# Designing a nanobody against a DUF2218 protein from Fulvimarina

How does a binder grip a surface that offers so little to hold? This site, on a DUF2218 domain-containing protein from Fulvimarina, was mostly a sheet of alanines, serines and threonines, flanked by an N-terminal methionine and a flexible-looking acidic tail. Nothing was measured in a laboratory: every structure and outcome came from a prediction model's assessment of the interface.

The target: MPASSTTFQTENATRYKQAMAKHFGHKIPVEETESAAVLGFEIGSGTIAITGDGLALTASSASADDLATIEDVLERHLERFAFREEFPKLHWQRAEAGEEG

The starting nanobody: EVQLAESGGGLVEPGGSLRLSCAASGRIAVIVAMGWGRQAPGKQRELVATIYVGGNTNYVDSVKGRFTISRDNAKNTVYLQMNSLKPEDTAVYYCNAYYVGTDGVLRNSWGQGTQVTVSS

In silico complex, binder last:
Amino acid sequence: MPASSTTFQTENATRYKQAMAKHFGHKIPVEETESAAVLGFEIGSGTIAITGDGLALTASSASADDLATIEDVLERHLERFAFREEFPKLHWQRAEAGEEG
Amino acid sequence: EVQLAESGGGLVEPGGSLRLSCAASGRIAVIVAMGWGRQAPGKQRELVATIYVGGNTNYVDSVKGRFTISRDNAKNTVYLQMNSLKPEDTAVYYCNAYYVGTDGVLRNSWGQGTQVTVSS
């Protein structure tokens, strides 16, 4: 199953995770913990995870087109909540060892 | 890095059942997927069952209807209930975790394996 991730360095990781979880929770199933939010899109899954330096976002889907859609949705919403910071173009990377490891 | 602690393997007669478990621990920010692969002697490892963070599952055709993967999100633990076991299910079963570490890097890691032997 295609999956990808990216990172965003910020001191406001908790605030942005909570804001995104709240926003999407009005529309789709969301599971939130202290360190992560899991977004249940119709076309796949997204996650927002707190890391040592900020956030990691992940996307997963059965389809490369749907994967790209989830990536775009996550990035655009994070950019909106991070309006007070410079927001770079995020670089999404595929997992190292697909389905084999 | 992640540690994967597998258990539940063993020797069982055809038609029997086993339940495998695997707990993931370490520097994990989020688990994206967990699952099981297996490797029989002289063969390449094949992915058997996967459960994704959103709850979706995937199985190789040869185990559909016989194996069920499930998870406990609070414990980063995955289970594989194996029913109606056949001699062809004999293999070393490896836990697999697809996760983002606390350093933000997406990784795919395998455990040390647990032997499952189905023999009359």

Numbering runs sequentially along each chain, not by an antibody scheme. All edits were made in the binder, each step starting from the best design so far, the parent sequence.

## 1. V53I

We begin in CDR2, where V53 rested on the target's V38 and T47. With isoleucine, the nanobody was predicted to bind worse. No reliable pose emerged, perhaps because the spot had little room for another carbon.

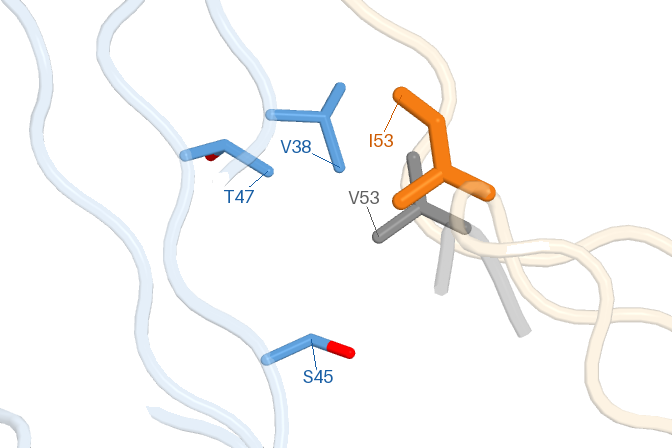
V53I near target V38, S45 and T47, with the old side chain gray, the new one orange and target residues blue. Each close-up shows one of several predicted models, with close polar atoms joined by dashes; some don't hold up in repeat predictions, and the text doesn't count them.

## 2. Y52D

Next door, Y52 leaned on the target's M1. This variant was predicted to bind far better and became the parent sequence. Aspartate kept that contact and hydrogen-bonded to target S45 and S60, while the binder's G54 backbone and N56 also bonded to S45. A short carboxylate probably suited those hydroxyls and let the loop settle close.

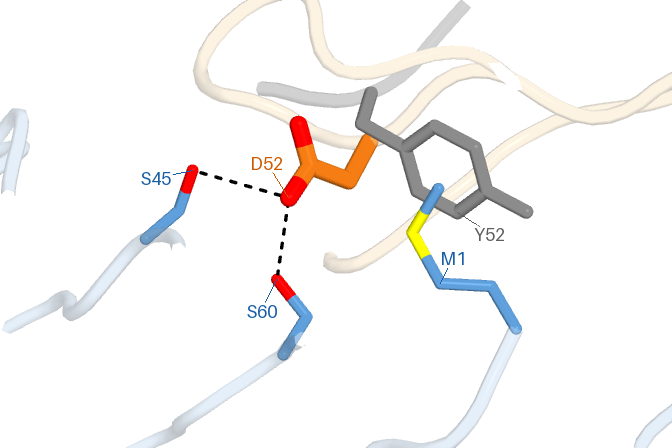
Y52D beside target M1, S45 and S60.

## 3. V30N

In CDR1, V30 lay against target T47 and A49. Predicted binding became far worse. Asparagine hydrogen-bonded to T47 but left A49, so a polar bond was apparently poor payment for nonpolar packing.

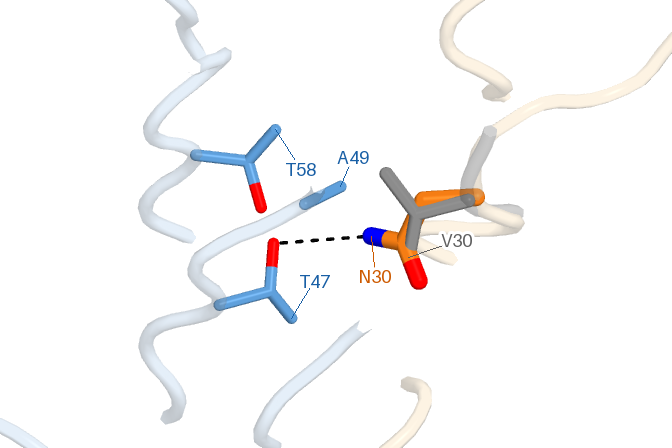
V30N with target T47, A49 and T58.

## 4. A29P + D52S + V100F

A29 and V100 only grazed the target's sheet, while D52 held its two serines. The combination was predicted to bind far worse and had no dependable pose. Losing the carboxylate, stiffening CDR1 or adding a ring could each have been responsible.

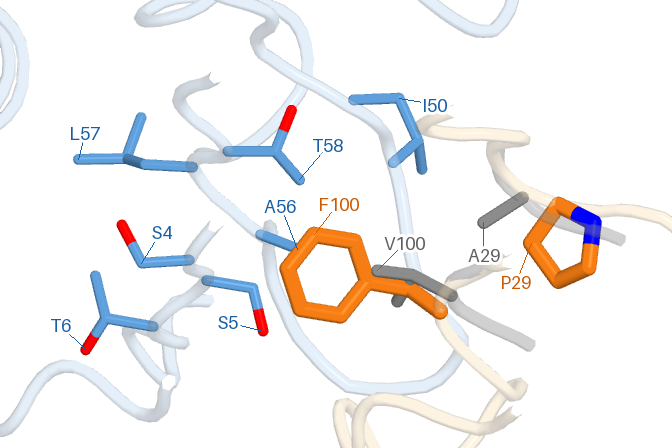
V100F and A29P overlaid on the earlier pose, near target S5, I50, A56 and T58.

## 5. G54L + Y98R + G104S

G54 bonded through its backbone to target S45, Y98 packed and hydrogen-bonded along the target's tail, and G104 brushed target T7 and T51. Here too the prediction was for far worse binding. Without a credible pose, contacts could not explain why.

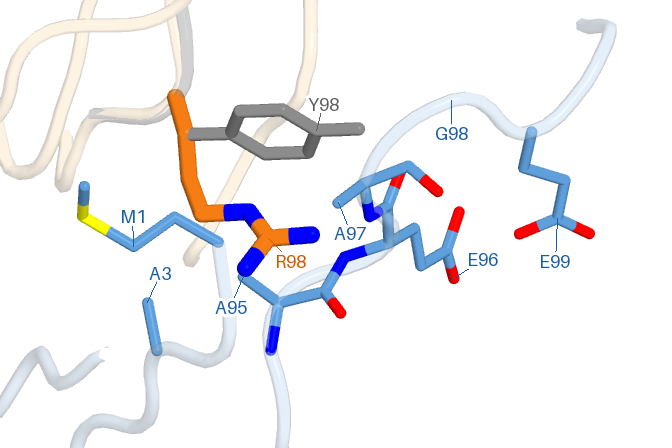
Y98R overlaid on the earlier pose, near target A95 through E99.

## 6. T50L + G101Y + L106Q

The binder's T50 and G101 skimmed target M1 and T51 respectively, and L106 sat on target A95. Together, the edits were predicted to bind far worse. L50 reached M1 and Q106 met target A97, but Y101 found no lasting partner. The pose shifted and other sheet contacts fell away, with no single edit identifiable as the cause.

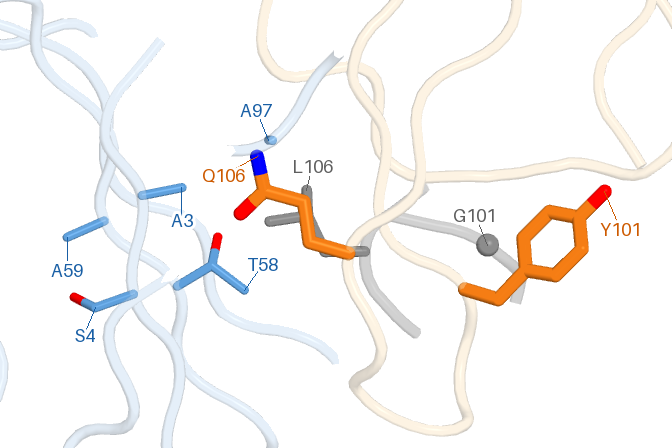
L106Q and G101Y near target A3, T58 and A97, with the old binder laid onto the new pose.

## 7. V30I + V32N + Y98I

V30 covered target T47 and A49, V32 touched target T58, and Y98 held the tail. The result was worse predicted binding. In a different pose, I30 lay around target E31 to V38, N32 bonded to target S45, and I98 had no steady partner. Disturbing three supports at once may have unseated the original arrangement.

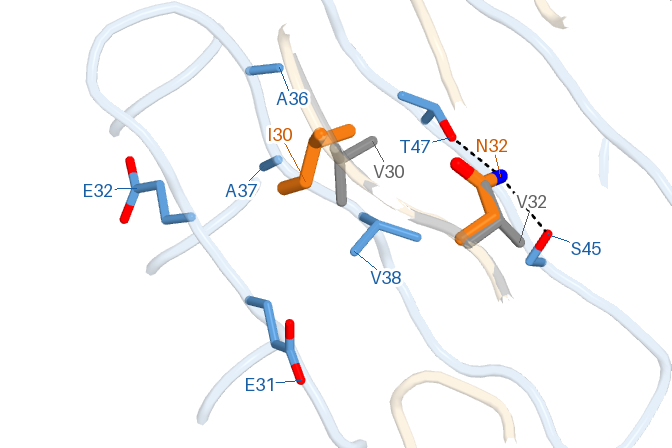
V30I and V32N near target E31, V38 and S45, with the old binder laid onto the new pose.

## 8. T50A

T50 had only a glancing contact with target M1. The alanine variant was predicted to bind about equally well, and the parent sequence stayed. A50 made no steady contact, suggesting that threonine had contributed little at this stage.

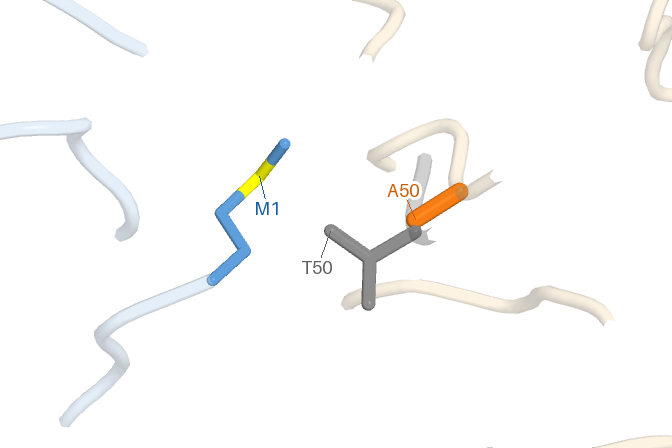
T50A beside target M1.

## 9. A29L + N58I + V100L

All three old residues were at the edge of contact: A29 near target A49, N58 near target M1, and V100 near target A56 and T58. This trio was predicted to bind better and was carried forward as the parent sequence. In a shifted pose, L29 packed on A49, I58 on M1 and target A62, and L100 on A56 and T58. Larger aliphatic groups plausibly filled gaps above the target's small residues, though the credit belongs to the set.

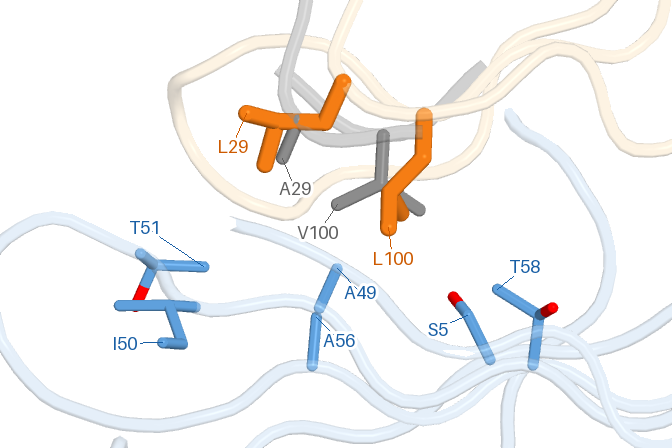
V100L and A29L over target A49, A56 and T58.

## 10. V105N

In CDR3, V105 rested against target E96. Asparagine made predicted binding worse. It had no stable contact, and the backbone bonds from the binder's L106 and N108 to E96 disappeared. Valine, which favors extended backbones, may have kept this stretch aligned with the tail.

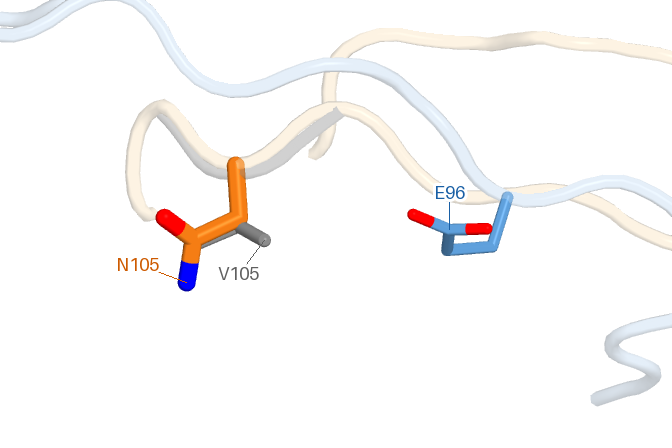
V105N beside target E96.

## 11. L100F

L100 covered target A56 and T58. The nanobody was predicted to bind far worse with phenylalanine. The ring kept both contacts and added target S5, yet binder A33, V105 and L106 lost packing elsewhere. Its bulk probably displaced the neighbors.

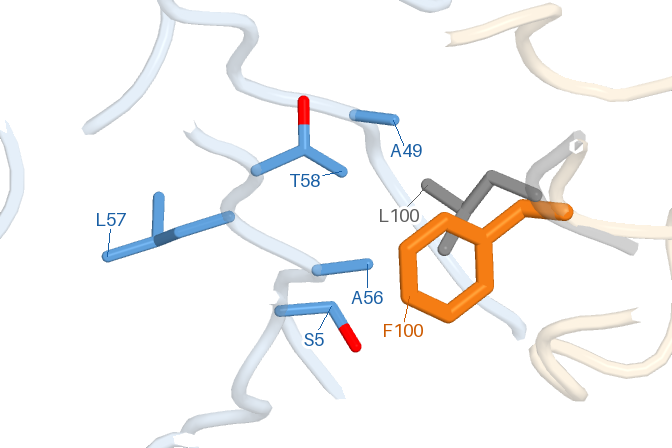
L100F over target S5, A56 and T58.

## 12. L106H

L106 bridged target A3, S4, S5 and A95, and its backbone bonded to target E96. Far worse binding was predicted for histidine. It hydrogen-bonded to target S5 and Q93, but the bridge and nearby backbone pairing were lost. Leucine's nonpolar shape seems to have fitted better between sheet and tail.

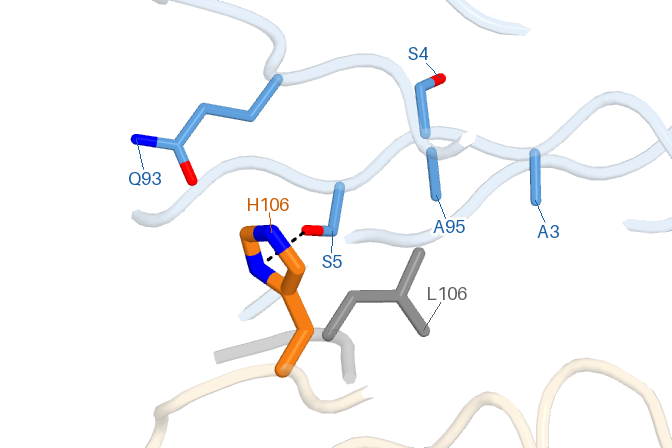
L106H among target A3, S5, Q93 and A95.

## 13. D52E + T57S + N108G

D52 bonded to target S45 and S60, T57 had no regular partner, and N108 paired with the tail's backbone. The variant was predicted to bind worse. E52 kept both serine bonds, but binder N56 lost S45, and neither S57 nor G108 held the target. The longer acid or glycine's flexibility might have been to blame.

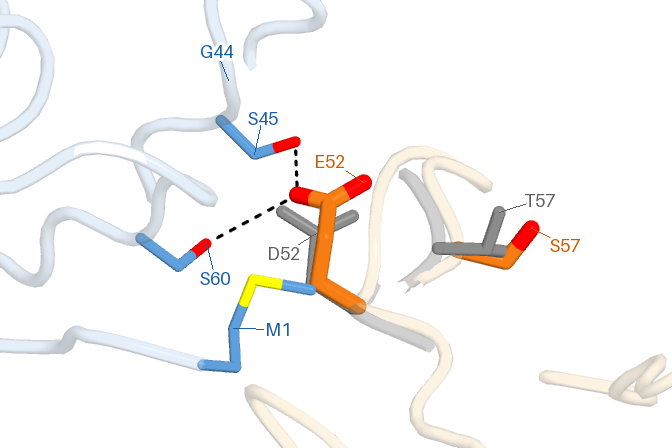
D52E and T57S near target M1, S45 and S60.

## 14. A33W

A33 nestled against target M1. With tryptophan, predicted binding was worse. W33 still packed there and bonded to M1's backbone, but binder T50 lost M1 and the grip on target E96 loosened, suggesting crowding.

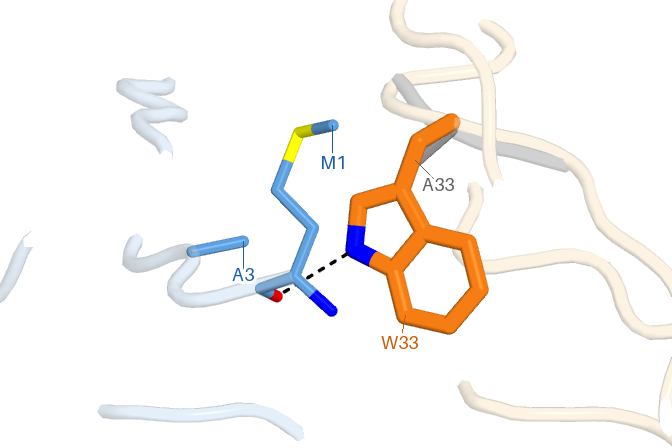
A33W beside target M1 and A3.

## 15. D52F + N56R + Y98L

D52 and N56 shared target S45, and Y98 touched target A95. These edits were predicted to bind far worse. F52 kept only target M1, R56 bonded to the backbone of target E42, and L98 moved to target A3. Dismantling the serine network was a likely contributor.

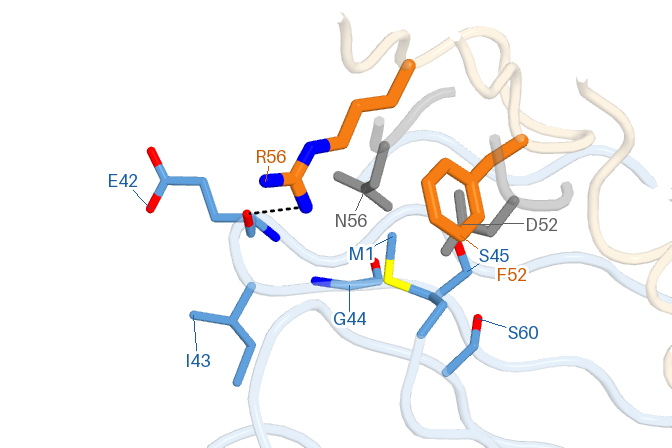
D52F and N56R near target M1, E42, S45 and S60.

## 16. I58N + Y98E + L100V

I58 packed on target M1 and A62, Y98 on target A95, and L100 on target A56 and T58. Predicted binding turned out far worse. The pose changed, leaving N58 unengaged, E98 scarcely in contact and V100 on target T47. Undoing two earlier edits may have hurt, as may placing an acid near an acidic tail.

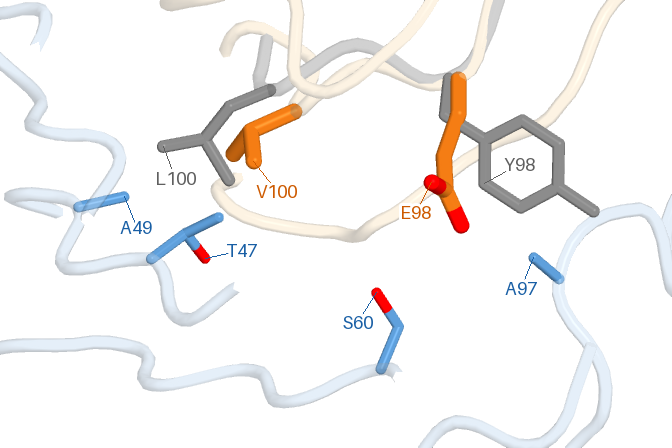
L100V and Y98E near target T47, S60 and A97, with the old binder laid onto the new pose.

## What this target wants

The best design came from step 9 and carried A29L + Y52D + N58I + V100L. It was predicted to bind far better than the start, with a confidently modelled interface.

Its sequence: EVQLAESGGGLVEPGGSLRLSCAASGRILVIVAMGWGRQAPGKQRELVATIDVGGNTIYVDSVKGRFTISRDNAKNTVYLQMNSLKPEDTAVYYCNAYYLGTDGVLRNSWGQGTQVTVSS

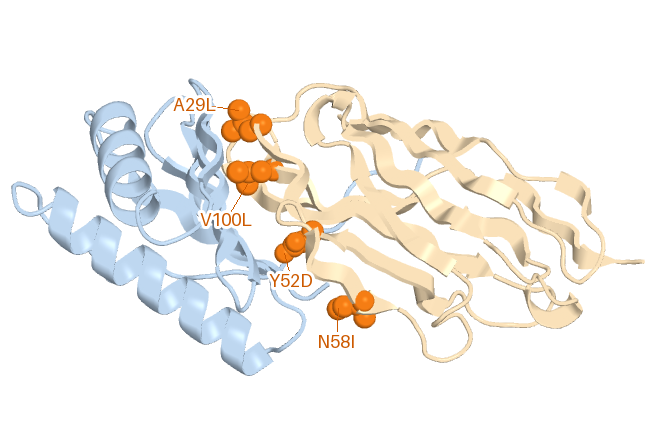
The final complex, with the target pale blue, the binder pale orange and the changed side chains as orange spheres.

The predictions favored one compact polar anchor: aspartate at binder position 52, bonding to target S45 and S60, supported by binder G54 and N56. Around it they favored aliphatic side chains, with L29, V30, V32, V53 and L100 on the target's sheet, and A33 and I58 against its M1.

Along the target's tail, they favored the binder's nonpolar V105 and L106, with backbone pairing through L106 and N108. Binder Y98 was never edited alone, though every variant replacing it fared worse.

They disfavored polar replacements at binder positions 30, 105 and 106, aromatic rings at 33 and 100, and even one extra carbon at 53. On this surface, a new hydrogen bond or contact was seldom worth disturbing the fit around it.